Student: A helical tyrosine sits amid the site this nanobody is modelled against, on Dictyostelium discoideum COMM domain-containing protein 3.

Target: MNLSEDVLKGIETLSDEKLINDSVFKHIIDTCFLVILKKKTESDLFDNKAVSSVDTIALKQTFSAFIVFILESMKINYDQSSISDLLEEHKLSSSRIDFISNYFKEYRVAIRKHLSVTNFHFPHIIDVNWRLDLFMKSNAVEKLNTPVYLINLTTEQEENVKGKVQFAATLDQLQDLVFKLRDAQKQIERSSIKS

Starting nanobody: EVQLVESGGGVVQPGRSLRLSCAASGFTLSNYFMHWVRQAPGKGLEWIGNITLDGSTDYNPSLKSLVTISRDDSTNTLYLQMNSLRAEDTAIYYCARGVLADDSGRLSPDDYWGKGTLVTVSS

Structure prediction before any mutation:
């Protein structure tokens, strides 16, 4: 399994029982699995009094890392012993490993079916709106003559559940993004043909 | 010893509501995934829903609007609330501890089932 340093750091945070007590730990794991299955949203992570004692940045980093860990484990078809060995290598206690293992046993088939049948379970873009803005609510006019695009992506995560992703980009940034997406598309097409 | 005892079944009229109970002994309910499953006469097993260790619930989409699963940790009891009962809801209802997900053999040696409680919906 090929995990980034940030993902591994986030997983190791789950071993720190002083930072992540058992109540918070259980909530993080439960929410990770249910978000992948579209039974909960990321906001449900914060809708629990136990998590208020944890730094928000650390909580989000650990949550995101564990979601990546679940998805990568499914992608390479890790068995229960391989999952346990990796978690033990990153200092999780046997009780926490058993807790995680119970969730993998329960949801492995559902997640695999979810990922193999459709790719539309991730938020997907259903509409794009933009506005060109020459004034960036700033009085530094002479430095802000570059046009800025305010881009709004309307997404749909579940049936009739809509979200928004908003960002600002200069023309150069937008052109760079388009170039990188086209290059990524070519890379995906090449991988799909040979596997 | 691990035991699961369902109760609350019986004969009910269509359109009525019924709450089934599953009393657990020999283990703490909140340490395991708990499931409700039913079997209508001459049919296979039908999964109703579960409750996670953290208390989250999930349901069979075809039954989602008709059922609610809850757990009382102080009495170590699992509940199934069923509303607007129909003749097709006639079945033996089981509570189960364990894992029901796989592609061939879904129950492990640690999985436990109650004896079931019969619900008959008849006018």
């Amino acid at each position: 399994m090929n995990l980034s340093e940030d993902v591994l750091k986030g997983i190791e945070t789950l071993s720190d029982e002083k930072l992540i007590n058992d109540s918070v730990f259980k909530h993080i794991i439960d929410t990770c699995f249910l978000v992948i299955l579209k039974k909960k949203t990321e906001s449900d992570l914060f809708d629990n009094k136990a998590v208020s004692s944890v730094d928000t940045i650390a909580l989000k980093q650990t949550f995101s890392a564990f979601i990546v860990f679940i998805l990568e484990s499914m992608k390479i078809n890790y068995d229960q012993s391989s999952i346990s060995d990796l978690l033990e290598e990153h200092k999780l206690s046997s009780s926490r490993i058993d807790f995680i293992s119970n969730y993998f046993k329960e949801y492995r088939v559902a997640i695999r079916k979810h990922l193999s049948v459709t790719n539309f379970h991730f938020p997907h873009i259903i509409d794009v709106n933009w506005r060109l803005d020459l004034f960036m609510k700033s009085n530094a006019v002479e430095k802000l003559n570059t046009p800025v695009y305010l881009i709004n992506l309307t997404t749909e995560q579940e049936e009739n559940v809509k979200g928004k992703v908003q960002f600002a980009a200069t023309l150069d940034q937008l052109q760079d993004l388009v170039f990188k997406l086209r290059d990524a598309q070519k890379q995906i097409e090449r991988s799909s043909i040979k596997s | 010893e691990v035991q699961l005892v369902e109760s609350g079944g019986g004969v009910v009229q269509p359109g009525r509501s019924l709450r089934l109970s599953c009393a657990a002994s020999g283990f703490t309910l909140s340490n395991y995934f708990m499931h409700w499953v039913r079997q209508a006469p001459g049919k296979g097993l039908e999964w109703i829903g579960n409750i996670t260790l953290d208390g989250s619930t999930d349901y069979n989409p075809s039954l989602k609007s008709l059922v609610t699963i809850s757990r009382d940790d102080s009495t170590n009891t699992l509940y199934l609330q069923m509303n607007s009962l129909r003749a097709e809801d006639t079945a033996i209802y089981y509570c189960a501890r364990g894992v029901l997900a796989d592609d061939s053999g879904r129950l492990s040696p640690d999985d436990y089932w109650g004896k079931g409680t019969l619900v008959t919906v008849s006018s």

What surrounds that tyrosine?

Tutor: Numbering each chain sequentially, it is target Tyr103, and binder Phe33 and Leu53 rest against it. The binder's CDR2 loop also meets target Asp30, Lys39 and Lys40, while its His35, Asn50 and Val99 meet target Glu106. All these structures come from a model, and the effects on binding are computed from them rather than measured.

Student: What do the binder changes Thr52→Ser, Asp54→Phe and Val99→Pro do?

Tutor: Predicted binding is greatly reduced. The original residues reach target Asp30 and Glu106, among others, but the variant has no reliable placement, so contacts cannot explain the loss.

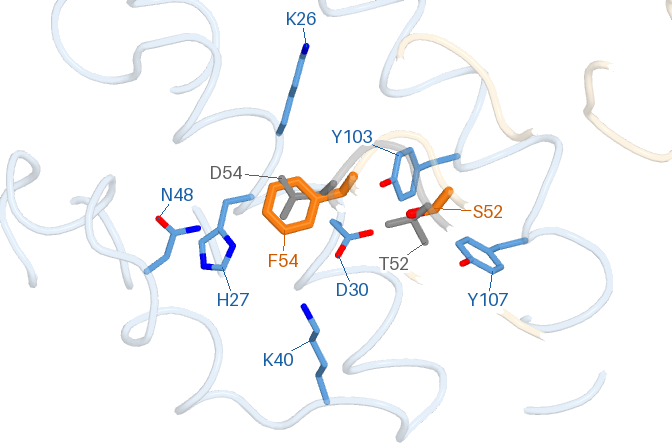
Asp54→Phe and Thr52→Ser near target Asp30 and Tyr103, with old side chains gray, new ones orange and target residues blue. These views use one predicted model apiece and draw its polar contacts as dashes; the description keeps to bonds found in a majority of the models.

Student: And Asn50→Trp, Leu53→Ser and Ser56→Lys?

Tutor: This step is computed to be strongly unfavorable, with no dependable pose. It may suffer from replacing side chains that hydrogen-bond to target Glu106, Asp30 and Lys40 and cover target Phe99 and Tyr103.

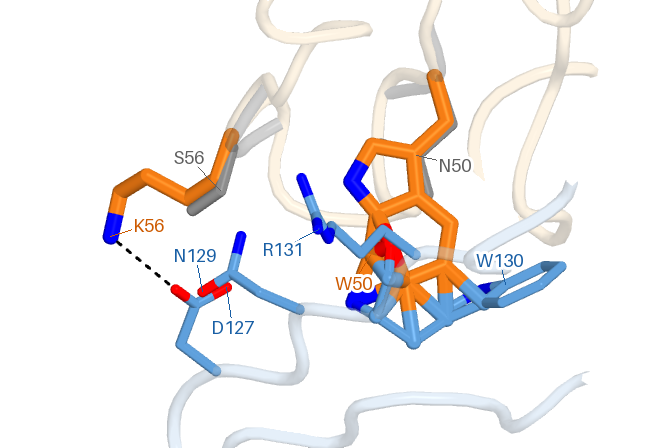
Ser56→Lys and Asn50→Trp near target Trp130 and Arg131, with the old binder overlaid on the new pose.

Student: What about Leu53→Pro with Asp54→Gly?

Tutor: Predicted binding is improved, and this becomes the parent sequence for further changes. Proline keeps the packing against target Phe99 and Tyr103. Glycine's backbone hydrogen-bonds to that tyrosine, and removing a negative charge beside target Asp30 probably relieves repulsion.

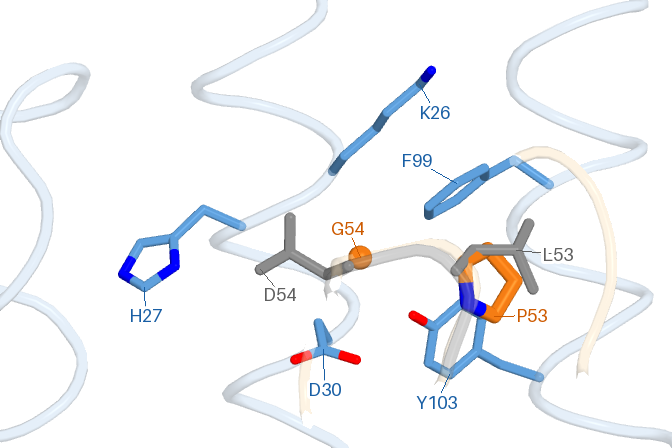
Asp54→Gly and Leu53→Pro near target Asp30, Phe99 and Tyr103.

Student: In CDR3, Val99→Ala and Ala101→Thr?

Tutor: They reduce predicted binding. Valine lies against target Lys105 and Glu106, whereas alanine only grazes Glu106. Threonine's faint contact with target Val109 may be too little compensation.

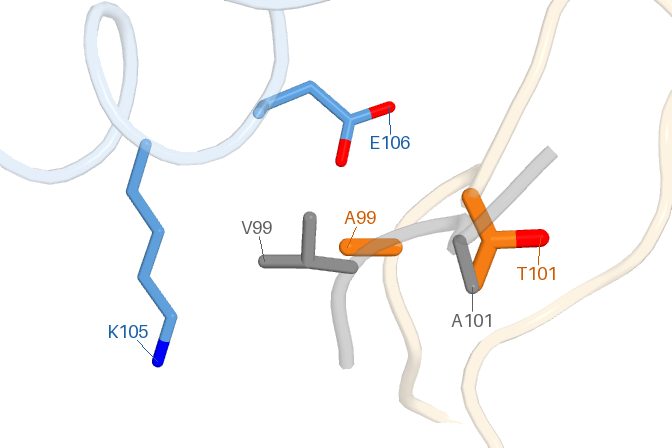
Val99→Ala and Ala101→Thr near target Lys105 and Glu106.

Student: Thr52→Ser, Pro53→Leu and Gly54→Phe?

Tutor: The combination is computed to be very unfavorable. Phenylalanine adds packing, but position 52 loses its hydrogen bond to target Asp30, and target Tyr103 loses both the backbone bond and its packing with binder positions 52 and 53.

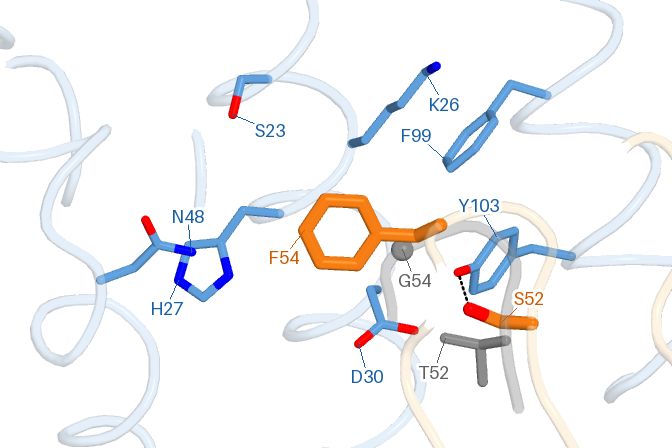
Gly54→Phe and Thr52→Ser near target Asp30 and Tyr103.

Student: How about Phe33→Leu in CDR1, with Asp103→Glu in CDR3?

Tutor: Predicted binding is sharply reduced. Leucine misses target Asn102, binder position 103 loses a salt bridge to target Lys113, and binder Thr52 and Gly54 release target Tyr103. Either change could be responsible.

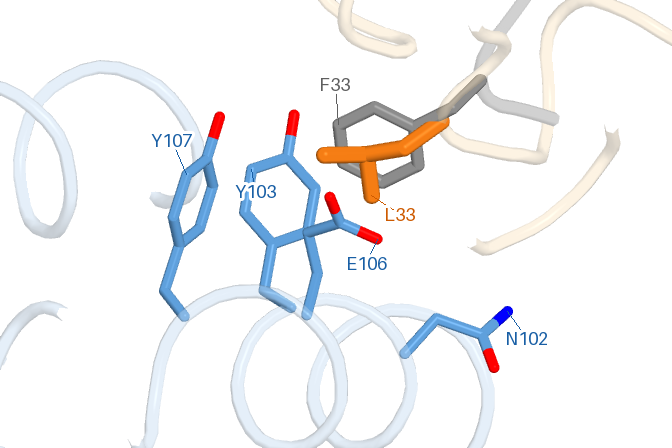
Phe33→Leu near target Tyr103, Glu106 and Tyr107.

Student: Pro53→Leu and Gly54→Phe again, now with Val99→Leu?

Tutor: Predicted binding is essentially unchanged, so the parent sequence stays. Phenylalanine covers target Lys26, His27 and Asp30 and keeps the backbone bond, while binder Leu99 makes no lasting contact. Compared with the similar Ser52 variant, this hints that threonine's methyl group matters, though position 99 also differs.

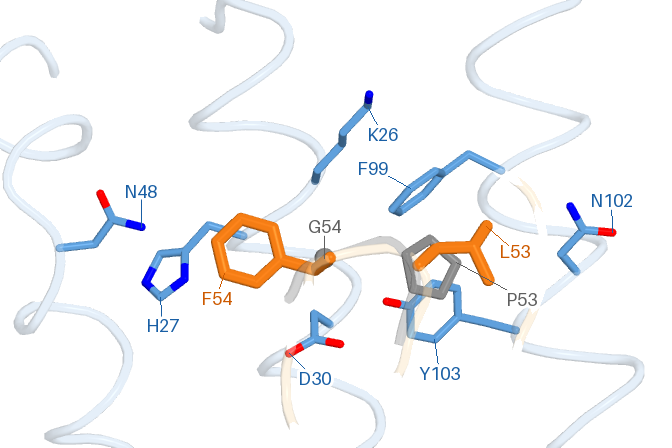
Gly54→Phe and Pro53→Leu near target Lys26, Phe99 and Tyr103.

Student: What if Gly54→Ala accompanies Val99→Ala and Ala101→Thr?

Tutor: That is computed to be favorable, and all three enter the parent sequence. The CDR3 pair alone is unfavorable, so the credit goes to Ala54. Its methyl group seems to fill space against target Lys26 and Asp30 while the backbone still bonds to target Tyr103.

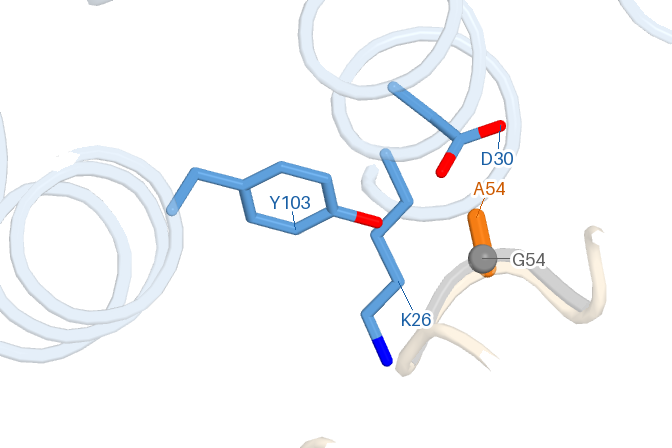
Gly54→Ala near target Lys26, Asp30 and Tyr103, with the old binder overlaid on the new pose.

Student: Then Ala99→Pro and Thr101→Ile?

Tutor: Predicted binding is improved, and both are carried forward. Proline retains the packing against target Lys105 and Glu106, and isoleucine just brushes Lys105. Such similar contacts explain little; perhaps proline stiffens CDR3 in a suitable shape.

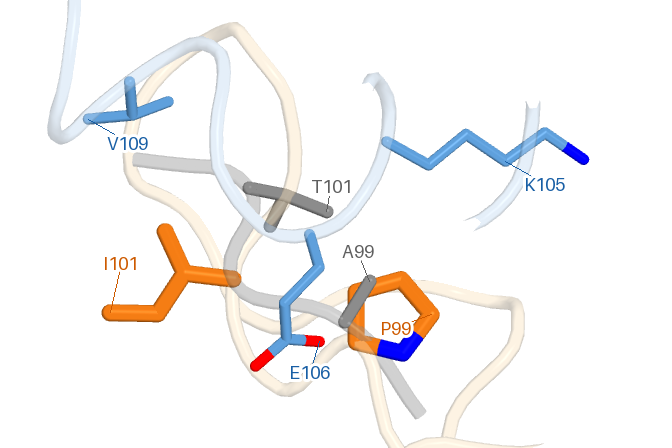
Ala99→Pro and Thr101→Ile near target Lys105, Glu106 and Val109.

Student: Ala54→Phe with Ile101→Val?

Tutor: Predicted binding is slightly reduced. The ring adds contact with target His27 and valine stays peripheral, while binder Asn31 loses its backbone bond to target Asn102. Extra bulk brings no evident benefit.

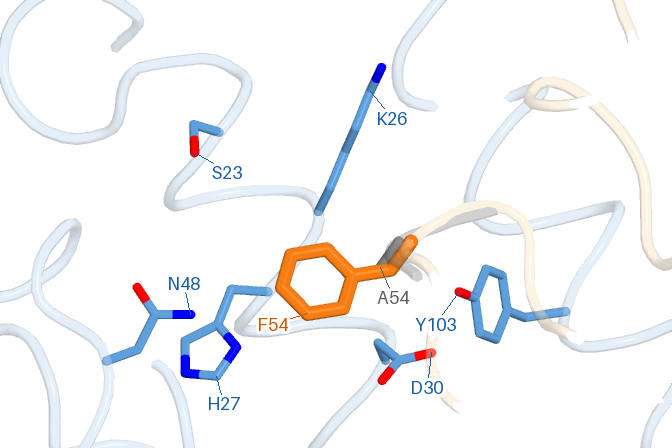
Ala54→Phe near target Lys26, His27 and Asp30.

Student: What comes of Pro99→Tyr and Asp102→Trp?

Tutor: They are computed to be unfavorable. Tyrosine gains a hydrogen bond to target Asn102, but binder Asn31 loses its own. Tryptophan finds no stable partner, where aspartate skimmed target Val109.

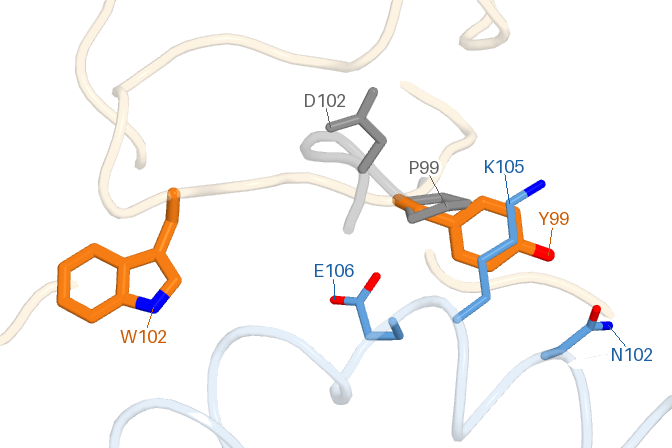
Pro99→Tyr and Asp102→Trp near target Asn102, Lys105 and Glu106.

Student: Phe33→Asn and Ala54→Glu?

Tutor: Predicted binding is heavily reduced. Asparagine hydrogen-bonds to target Tyr107 but gives up the ring's packing against both target tyrosines. Glutamate returns a negative charge beside target Asp30. Both plausibly hurt.

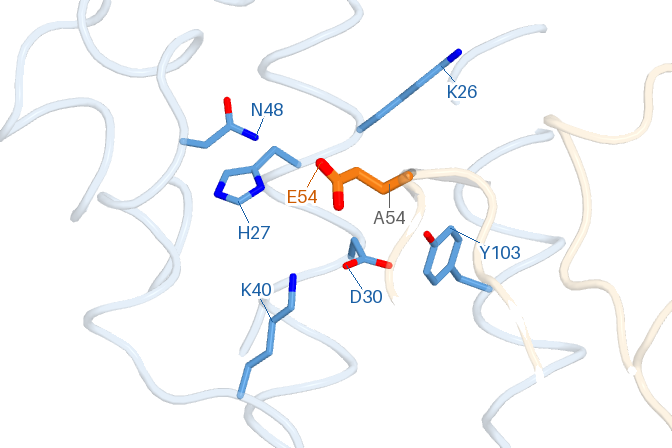
Ala54→Glu near target Lys26, Asp30 and Asn48.

Student: And Pro53→Phe with Ala54→Tyr?

Tutor: This step is computed to be highly unfavorable, and no trustworthy pose emerges. Two large rings may not fit where compact residues nestle against target Phe99, Tyr103 and Asp30.

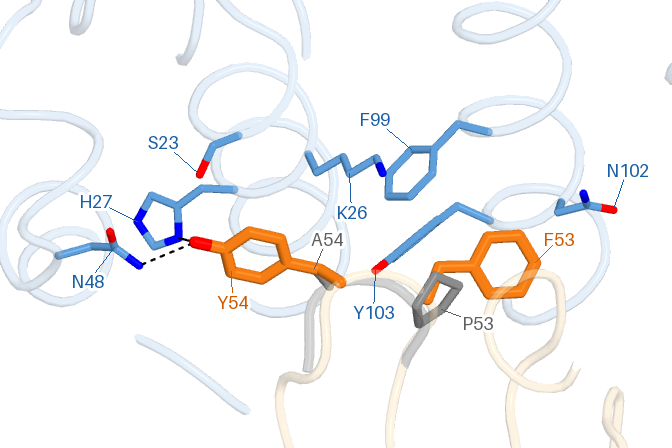
Ala54→Tyr and Pro53→Phe near target Lys26, Phe99 and Tyr103.

Student: Ala54→His and Leu100→His?

Tutor: Predicted binding is much reduced. Previously unengaged, position 100 now reaches target Lys105 and Glu106, and His54 bonds to target His27. However, binder positions 52 and 54 both lose hydrogen bonds to target Tyr103, which may outweigh those gains.

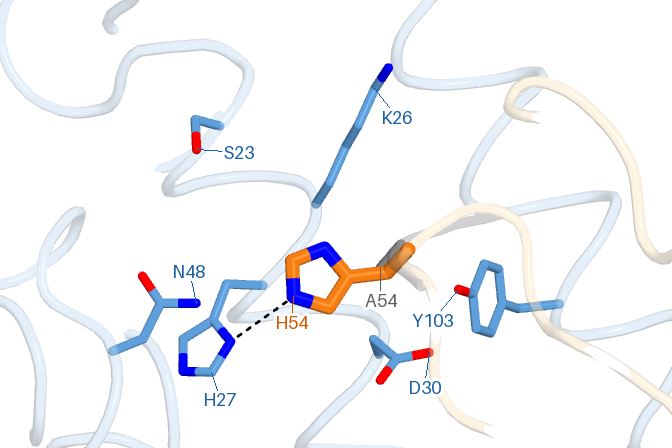
Ala54→His near target His27, Asp30 and Tyr103.

Student: What about Pro53→Leu and Ala54→Phe on this parent sequence?

Tutor: The pair is computed to be mildly unfavorable. Their existing contacts persist, and they add target Asn102 and His27, so the contacts leave this small loss unexplained.

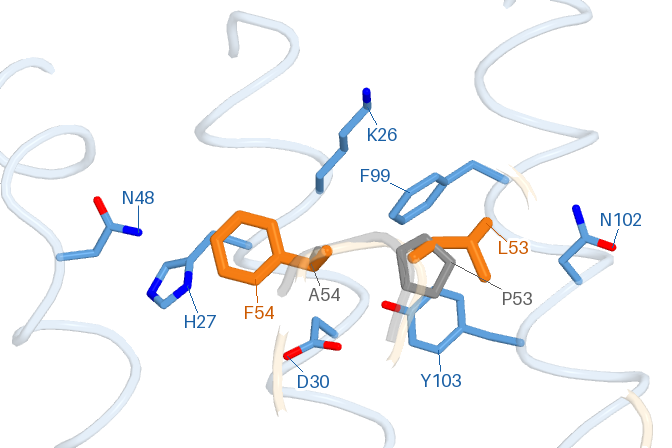
Ala54→Phe and Pro53→Leu near target His27, Phe99 and Asn102.

Student: Phe33→Lys, Ser56→Arg and Asp103→Gln?

Tutor: Predicted binding is severely reduced, and the binder's placement is uncertain. Aromatic packing, serine's bonds to target Asp30 and Lys40, and a salt bridge to target Arg108 are all at stake, so blame cannot be assigned.

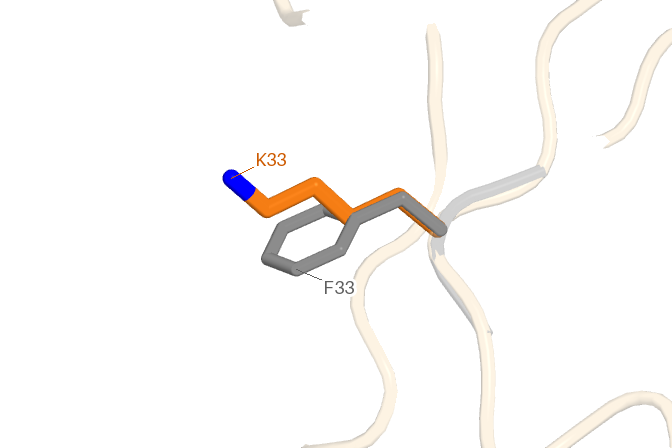
Phe33→Lys, with the old binder overlaid on the new pose and no target residue close enough to draw.

Student: Asn31→Leu, Phe33→Ile and Pro99→Asn?

Tutor: Together they are computed to be strongly unfavorable. Leucine loses the backbone bond to target Asn102, isoleucine misses both target tyrosines, and asparagine keeps only target Lys105. Being hydrophobic may not suffice at position 33.

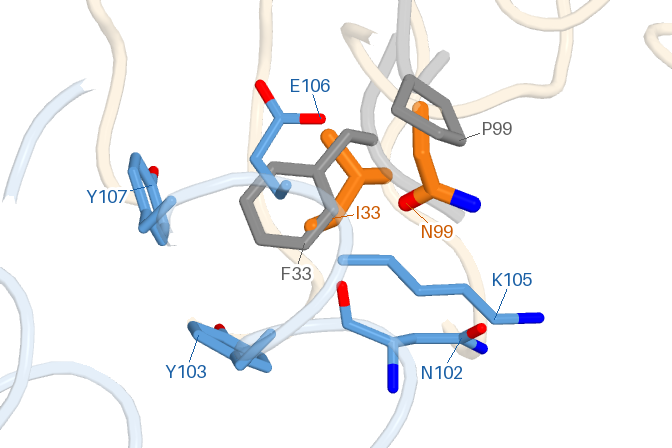
Phe33→Ile and Pro99→Asn near target Tyr103, Lys105 and Tyr107.

Student: How do Pro99→Leu and Ile101→Ala fare?

Tutor: They reduce predicted binding. Proline's packing gives way to a glancing contact with target Glu106, and alanine hardly reaches target Val109. A new salt bridge from binder Asp110 to target Lys105 apparently cannot compensate.

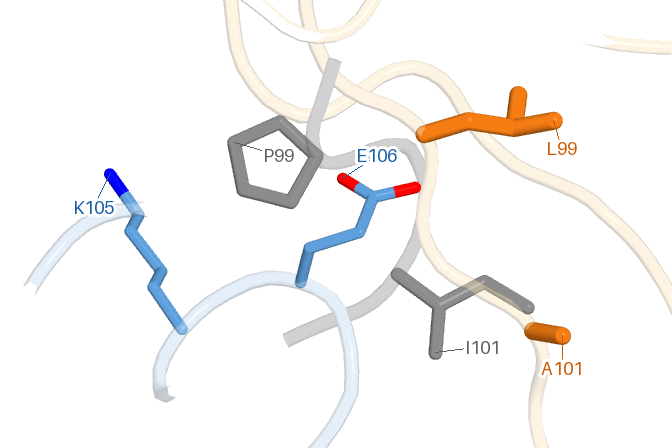
Pro99→Leu and Ile101→Ala near target Lys105 and Glu106.

Student: Phe33→Asn with Ser56→Lys?

Tutor: Predicted binding is greatly reduced, with no credible pose. Possible causes are losing the ring against the target tyrosines and putting a long, positive side chain where serine bonds to target Lys40.

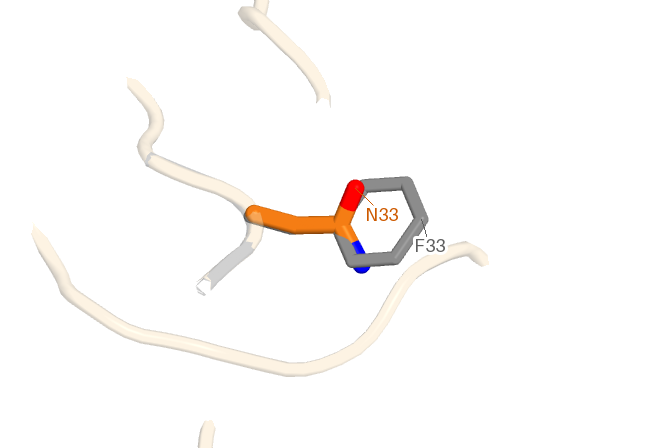
Phe33→Asn, with the old binder overlaid on the new pose and no target residue close enough to draw.

Student: Which design comes out best overall?

Tutor: The one carrying Leu53→Pro, Asp54→Ala, Val99→Pro and Ala101→Ile. Its interface is modelled with confidence, and predicted binding is greatly improved over the start.

Its sequence: EVQLVESGGGVVQPGRSLRLSCAASGFTLSNYFMHWVRQAPGKGLEWIGNITPAGSTDYNPSLKSLVTISRDDSTNTLYLQMNSLRAEDTAIYYCARGPLIDDSGRLSPDDYWGKGTLVTVSS

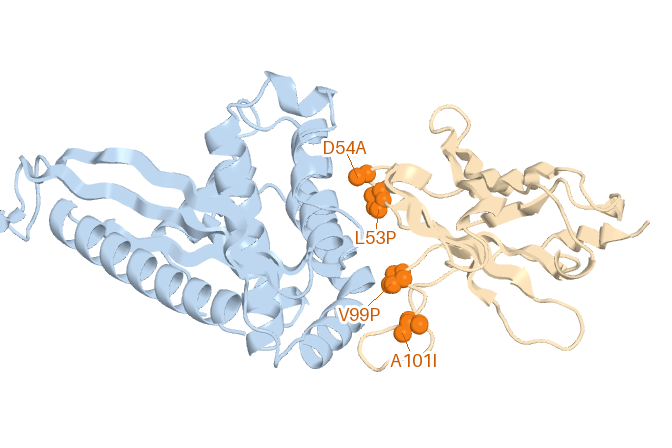
The final complex, with the target pale blue, the binder pale orange and side chains differing from the start as orange spheres.

Student: So what does this target want from a binder?

Tutor: The predictions favor surrounding target Tyr103 with an aromatic Phe33, a hydrogen-bonding Thr52, a compact Pro53 and a small, neutral Ala54 whose backbone bonds to it. Proline at binder position 99 suits target Lys105 and Glu106. Polar contacts complete the interface: binder His35 with target Glu106, binder Ser56 with target Asp30 and Lys40, and binder Asp58 and Asp103 with target Lys39 and Arg108, respectively.

They disfavor replacing Phe33 or Thr52, an acid or histidine at 54, paired rings at 53 and 54, and a positive charge at 56. Because the changes come in groups, most of these preferences are inferences, with alanine over glycine at 54 the most directly supported.